# Fitting a nanobody to a glycine-rich loop and its neighboring strands

A glycine-rich loop offers a binder few side chains to grip. Much of its surface is peptide backbone, whose polar groups must trade water for well-placed partners as they are buried. The target here, a cytoplasmic protein from Pseudomonadota, presents such a loop beside strands that mix charged, polar and nonpolar residues. The problem is to cover the nonpolar patches while satisfying the polar groups between them.

Target sequence: MTALATDSNRVYELGDINQVPVKGSSIIYQGAAVGGHSSGYARPIQNGDKFLGFADEKIDNSGGGDGIKTVRVRKRGAILLDISGVVVGDINKSVYATDDNTFTLSDTNAVYIGQISRIDSSGVALVEFDVAALPPVLEE

Starting nanobody: QVQLQESGGGLVQAGGSLRLSCAASGNTSKINYMGWYRQAPGKEREFVAGIFEGDPSYADSVKGRFTISRDNAKNTVYLQMNSLKPEDTAVYYCAANKGYSDDLYWGQGTQVTVSS

Folding the sequences together gives this model.
């Protein structure tokens, strides 16, 4: 491997949508938080998964094997989520998913997804996420 | 725009082996998935085994008995079926997909019959 000695023609994408292969025996609903199983296949997020983003469509792979279907995921953006008891003091706190539709401020048995940018209404927060970003290091 | 041709089916005694082949022809560039499904009389078609980007997966009912492999140069997928049971009797269909598409291509099927 060596440094370039001439121009390289790169192919670019916008970078806000990804398309990932889906784990066998899975159903991913539109709007689900999507997790990467250790095998690399997407599924409804579970503890221990890598957060891959939010599903932009429904994919029913309940009768298929690994990778026969793919799902479009939104890998960065801002999304309105239900977070019970969220208050203005929680702005900038980290948000975690315990499953594909349950969001909490506790990291216990949960996967980091992003941070609260504002409170929208009672129990509803706008959460900024970017799957390429590292979780922030926070001082309490 | 992709044609799939299965071969290797037939009659075999329980405990025996068969090897199925499926050759892809036509516009075969970017085929990223090839696999096998089967349909017994009166039942729905079910997944048997598949390879996505070189990564194999199997239905629980065939794990340890069946092995899938693919020769990318020949655009051919193979299913080695060992320790065959009467329950494996079905028409076996080859399937393929291109890129990250939901459109599957299907073969015509090959009959596998396992006698007790």
């Amino acid at each position: 491997m060596t440094a370039l000695a001439t121009d390289s023609n790169r192919v670019y994408e916008l970078g806000d949508i990804n398309q990932v292969p889906v784990k066998g025996s899975s159903i991913i609903y539109q709007g689900a938080a999507v997790g990467g199983h250790s095998s690399g296949y997407a599924r409804p997020i579970q503890n221990g998964d890598k957060f891959l983003g939010f599903a932009d469509e429904k994919i029913d792979n309940s009768g298929g094997g690994d990778g026969i279907k793919t799902v479009r995921v939104r890998k960065r953006g801002a999304i309105l989520l239900d977070i019970s008891g969220v208050v203005v003091g929680d702005i900038n706190k980290s948000v975690y998913a315990t499953d594909d539709n349950t969001f909490t401020l506790s990291d216990t048995n949960a996967v980091y997804i992003g941070q609260i940018s504002r409170i929208d209404s009672s129990g509803v927060a706008l959460v900024e996420f970017d799957v390429a970003a590292l979780p922030p290091v926070l001082e309490e | 725009q992709v044609q799939l041709q299965e071969s290797g089916g037939g009659l075999v005694q329980a405990g025996g082996s068969l090897r199925l082949s499926c050759a892809a022809s036509g516009n075969t560039s970017k085929i990223n998935y090839m696999g096998w499904y089967r349909q017994a009389p009166g039942k729905e078609r079910e997944f048997v085994a598949g390879i996505f980007e070189g990564d194999p997966s199997y239905a629980d009912s065939v794990k340890g008995r069946f092995t899938i492999s693919r020769d990318n140069a020949k655009n051919t997928v193979y299913l080695q079926m060992n320790s065959l049971k009467p329950e494996d009797t079905a028409v076996y269909y080859c399937a393929a997909n291109k890129g990250y598409s939901d459109d599957l291509y299907w073969g015509q099927g090959t009959q596998v019959t396992v006698s007790s």

Every structure and outcome below reflects how a predictive model sees the interface, and none comes from an experiment. Residues are numbered sequentially along each chain, not by an antibody scheme. Each step edits the reference, meaning the best design so far, and is judged against it.

## Step 1: Y100->S

The edit Y100->S, in CDR3, is predicted to weaken binding. In the reference, Y100 lies against target Q19 and T70, and its backbone forms a hydrogen bond to Q19. With serine, the nanobody has no reliable placement on the target. Serine keeps the same backbone, so the likely loss is the ring's packing, which this starting pose seems to need.

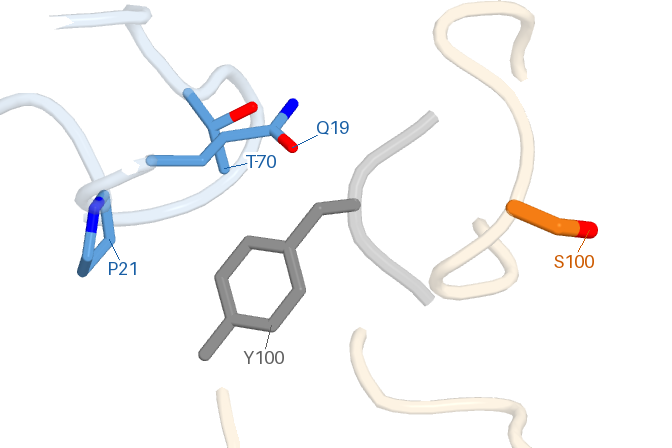
Binder edit Y100->S laid onto the reference pose, with the old side chain gray, the new one orange and target Q19, P21 and T70 blue. Only one of the repeated predictions is pictured each time, with dashes for its possible hydrogen bonds; only those that persist from model to model count as bonds in the text.

## Step 2: Y33->R

With Y33->R in CDR1, the nanobody is a poorer predicted binder. Y33 rests on target I68, a hydrophobic side chain in the loop, whereas the arginine variant cannot be positioned with confidence. A long, charged side chain is plausibly a poor neighbor for isoleucine.

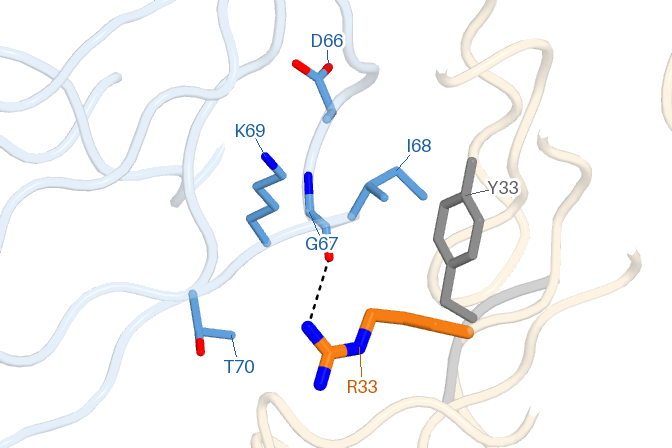
Binder edit Y33->R beside target D66, G67, I68, K69 and T70.

## Step 3: Y33->Q + Y100->S

Together, Y33->Q + Y100->S are predicted to destabilize the complex. One ring is removed from target I68 and the other from target Q19 and T70, and no dependable pose shows what replaces them. Because Y100->S is already unfavorable alone in this reference, the result says little about glutamine itself.

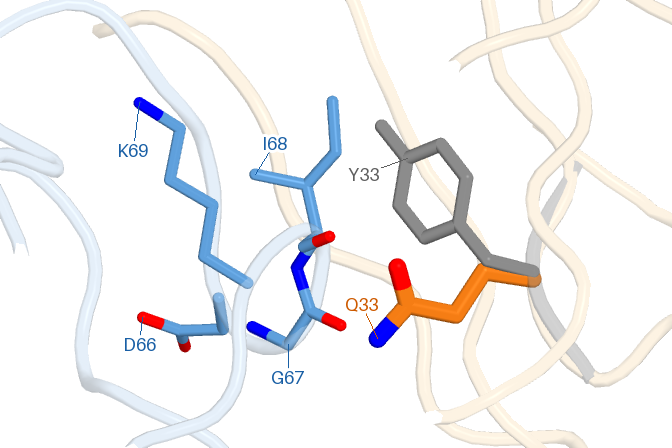
Binder edit Y33->Q laid onto the reference pose, near target D66, G67, I68 and K69.

## Step 4: N97->H + Y100->S

The modelled interface deteriorates with the CDR3 pair N97->H + Y100->S. Binder N97 forms a hydrogen bond to the backbone of target I68, and Y100 covers target Q19 and T70. The variant's binding mode is uncertain. Histidine's bulkier ring may miss the geometry that asparagine achieves, but its effect cannot be separated from the loss of the tyrosine.

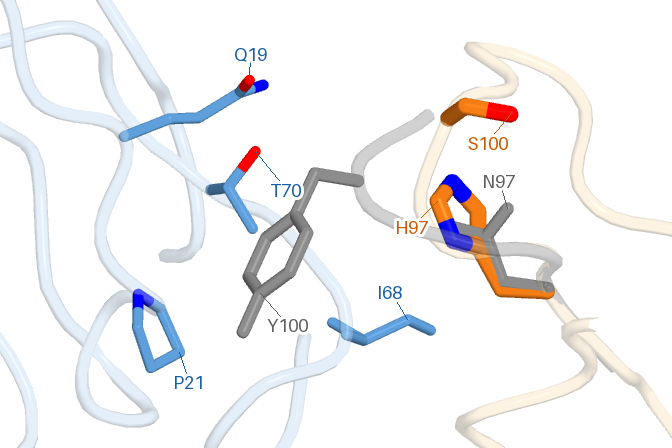
Binder edits N97->H + Y100->S laid onto the reference pose, with target Q19, P21, I68 and T70.

## Step 5: Y33->L + D102->E

The variant Y33->L + D102->E is predicted to bind worse. In the reference, Y33 contacts target I68, while D102 in CDR3 only grazes target T70. Leucine preserves hydrophobic character and glutamate preserves charge, yet no clear pose emerges. Shape and reach may matter more than chemical class, although either edit could be responsible.

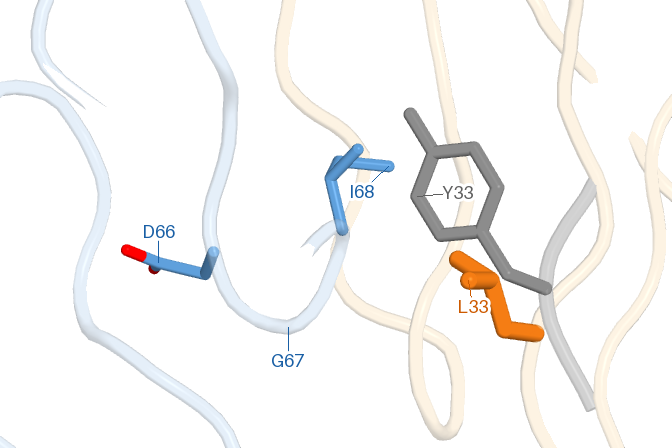
Binder edit Y33->L beside target D66, G67 and I68.

## Step 6: G99->E

Introducing G99->E into CDR3 gives a poorer predicted binder. G99 has no lasting contact with the target, and the glutamate variant has no trustworthy pose, so contacts do not explain the result. Possibly the starting arrangement accommodates a side chain poorly here.

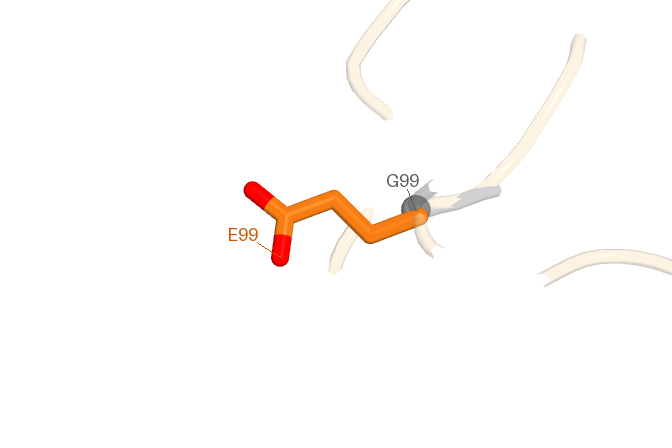
Binder edit G99->E laid onto the reference pose, with no target residue near enough to draw.

## Step 7: D102->S

D102->S is predicted to weaken binding. The aspartate merely brushes target T70, yet the nanobody's placement becomes uncertain with serine. So slight a contact hardly accounts for this. The carboxylate might help to shape CDR3 or contribute through longer-range electrostatics.

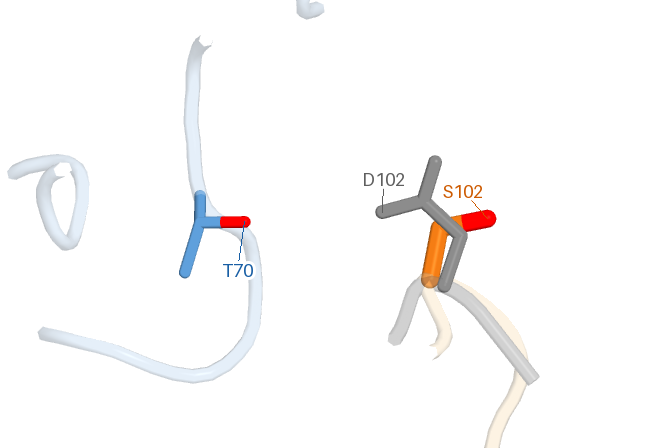
Binder edit D102->S laid onto the reference pose, near target T70.

## Step 8: Y33->L + D55->L

Under Y33->L + D55->L, the modelled interface deteriorates. Y33 touches target I68, and D55 in CDR2 both packs against target Y41 and forms a hydrogen bond to it. D55 also sits near the like charge of target D66. Leucine would relieve that repulsion but forfeit the hydrogen bond. No convincing pose results, and neither edit can be singled out.

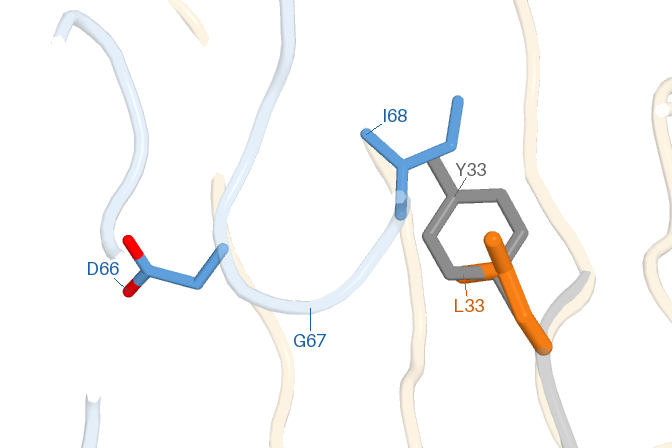
Binder edit Y33->L laid onto the reference pose, beside target D66, G67 and I68.

## Step 9: L104->F

The CDR3 edit L104->F is predicted to destabilize the complex. L104 joins binder Y33 and Y37 in packing around target I68, while the phenylalanine variant finds no well-defined position. A larger, rigid ring may crowd this cluster. The starting nanobody remains the reference.

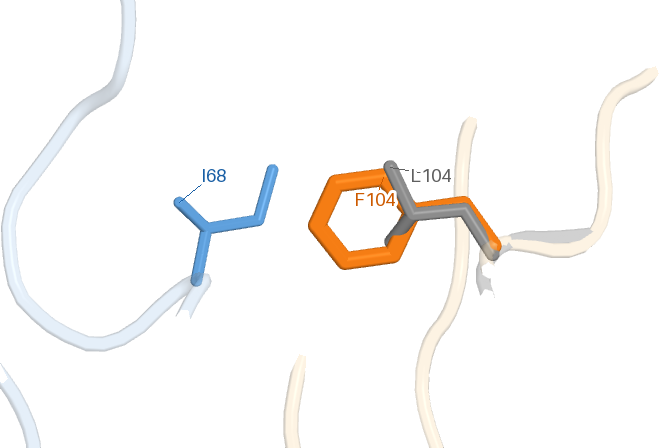
Binder edit L104->F laid onto the reference pose, next to target I68.

## Step 10: Y33->S + G99->E

The pair Y33->S + G99->E is predicted to strengthen binding greatly. S33 still touches target I68, as the tyrosine did, and adds hydrogen bonds to the backbone of target G67 and I68. E99 lies against target Q19, where glycine had no steady partner.

The pose also shifts. Binder F47 reaches target I68, binder F52 exchanges target Y41 for T70, and binder N97 gains a hydrogen bond to T70. Binder D55 escapes the like charge of target D66, while binder Y100 leaves target T70.

Since G99->E alone is unfavorable, the serine makes the difference between this variant and that of step 6. Its short side chain probably lets the target loop approach and places a hydroxyl at its backbone, a fit that arginine, glutamine and leucine may be too large to achieve. Y33->S is not tested alone, so whether E99 helps is unknown. Both edits enter the new reference.

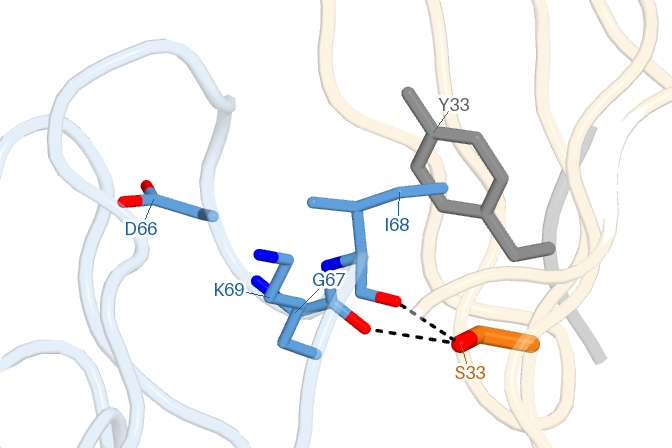
Binder edit Y33->S beside target D66, G67, I68 and K69.

## Step 11: E53->R

With E53->R in CDR2, the nanobody is predicted to bind far worse. E53 makes no persistent contact with the target, and the variant cannot be placed reliably, so the contacts offer no explanation. Reversing the charge might disturb CDR2 or the electrostatics at the rim of the interface.

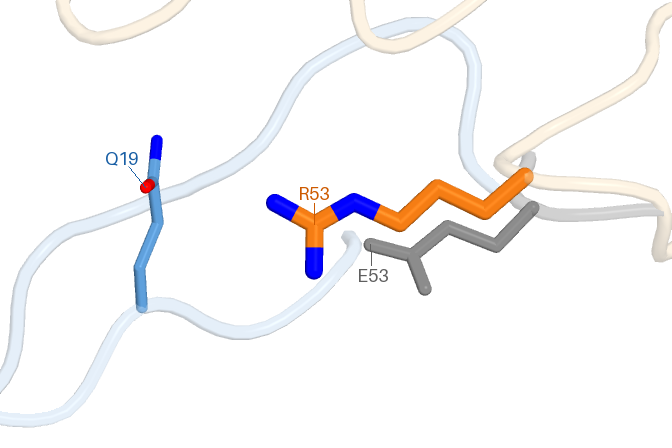
Binder edit E53->R near target Q19.

## Step 12: Y100->S

Applied to the current reference, Y100->S yields a better predicted binder. In the shifted pose, Y100 leans on target R72. S100 keeps that contact, adds packing against target V71 and forms hydrogen bonds to target Q19 and T70. Nearby, binder D102 settles against target I59 and D60, bonds to the D60 backbone and is no longer close to the negative charge of target E57. Binder E99 gives up its packing against target Q19.

The same edit is unfavorable in step 1. A reasonable inference is that the ring supports the original pose, whereas in the new one a small polar residue lets CDR3 lie closer to the strands. A rejected edit can therefore deserve another test once the pose changes. S100 is carried forward.

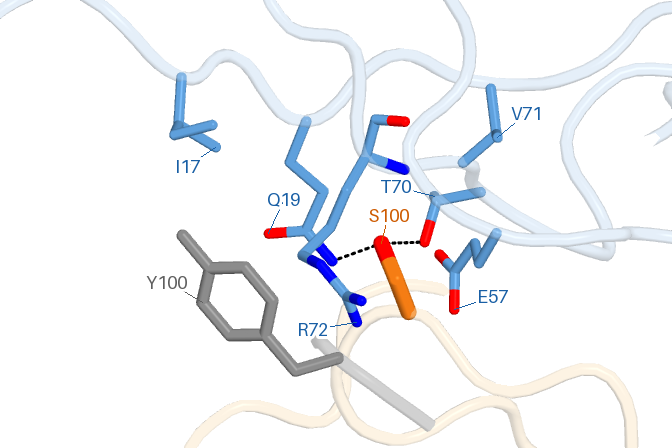
Binder edit Y100->S among target I17, Q19, E57, T70, V71 and R72.

## Step 13: S57->L

The CDR2 edit S57->L is predicted to destabilize the complex severely. S57 sits against target D66 and forms a hydrogen bond to its backbone; with leucine, no credible pose remains. Leucine lacks the hydroxyl and probably pushes nonpolar bulk into a close, polar contact.

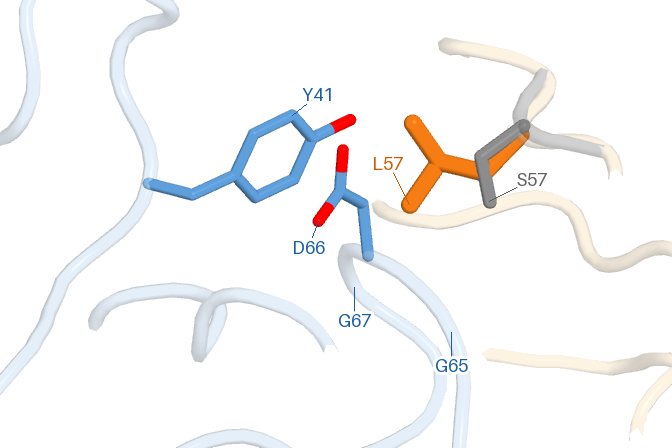
Binder edit S57->L laid onto the reference pose, with target Y41, G65, D66 and G67.

## Step 14: N97->R

N97->R makes the nanobody a much poorer predicted binder. N97 now forms a hydrogen bond to target T70, and the arginine variant's placement is unresolved. Arginine is likely too long to reproduce that bond. The histidine variant in step 4 also fits a preference for a compact side chain, though it carries a second edit.

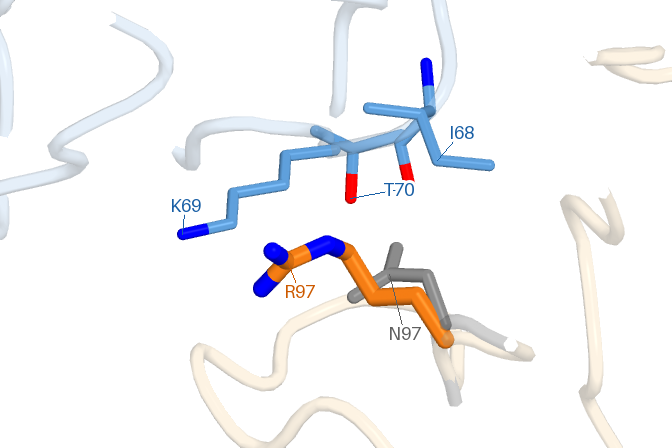
Binder edit N97->R laid onto the reference pose, beside target I68, K69 and T70.

## Step 15: F52->Y

With F52->Y in CDR2, the modelled interface improves, and the edit is kept. Tyrosine covers target P21, G67 and T70, just as phenylalanine does, so the contacts do not reveal the source of the gain. The ring preserves the packing, and its added hydroxyl may suit the partly polar surroundings.

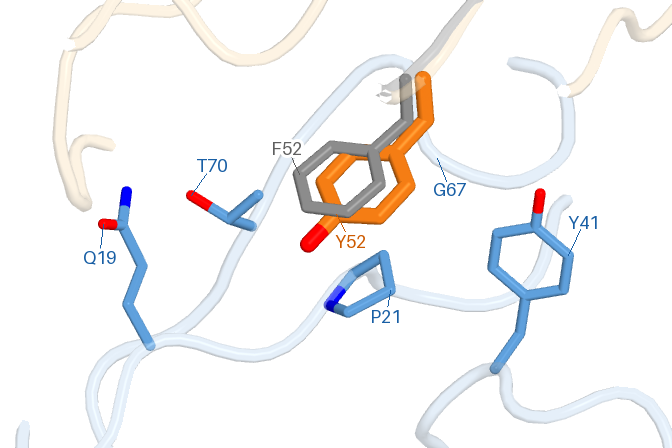
Binder edit F52->Y among target Q19, P21, Y41, G67 and T70.

## The resulting design: Y33->S + F52->Y + G99->E + Y100->S

The best design is the product of step 15, and it is predicted to bind far better than the starting nanobody, with a confidently modelled interface.

Final sequence: QVQLQESGGGLVQAGGSLRLSCAASGNTSKINSMGWYRQAPGKEREFVAGIYEGDPSYADSVKGRFTISRDNAKNTVYLQMNSLKPEDTAVYYCAANKESSDDLYWGQGTQVTVSS

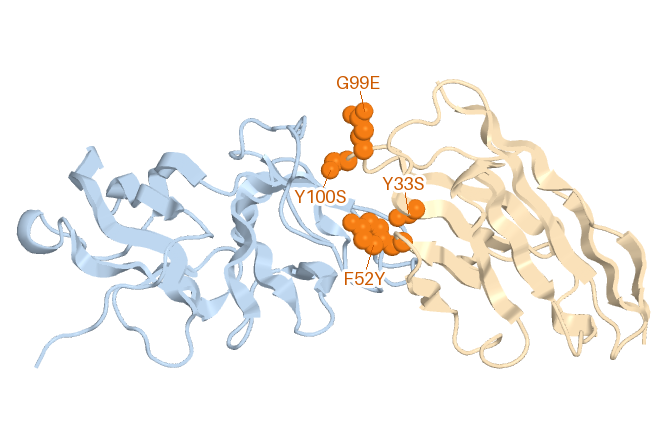
The whole final complex, with the target pale blue, the binder pale orange and the side chains that differ from the start as orange spheres.

## What this target wants from a binder

The predictions favor small polar side chains where the binder meets the target's backbone. In the final model, binder S33 forms a hydrogen bond to the backbone of target G67, and binder S57 to that of target D66. Binder S100 here bonds to target E57 and the R72 backbone, while touching target Q19 and V71. Binder E99 bonds to target Q19 and T70 through its own backbone, so a need for its charge is not established.

Compact amide and acidic groups extend this network. Binder N97 bonds to target T70, and binder D55 to target Y41. Binder D102 bonds to the backbone of target D60 and forms a salt bridge with target K69. Larger side chains supply packing: binder F47 over target G64, G65 and I68, binder Y52 over target P21, G67 and T70, and binder L104 against target K69.

The predictions argue against bulky residues at binder positions 33, 57 and 97, and against charge reversal at 53. In the starting pose, they also disfavor phenylalanine at 104 and serine at 102. Overall they favor aromatic rings at 47 and 52 combined with short hydrogen-bonding side chains, with serine at 100 preferred only once S33 and E99 are in place.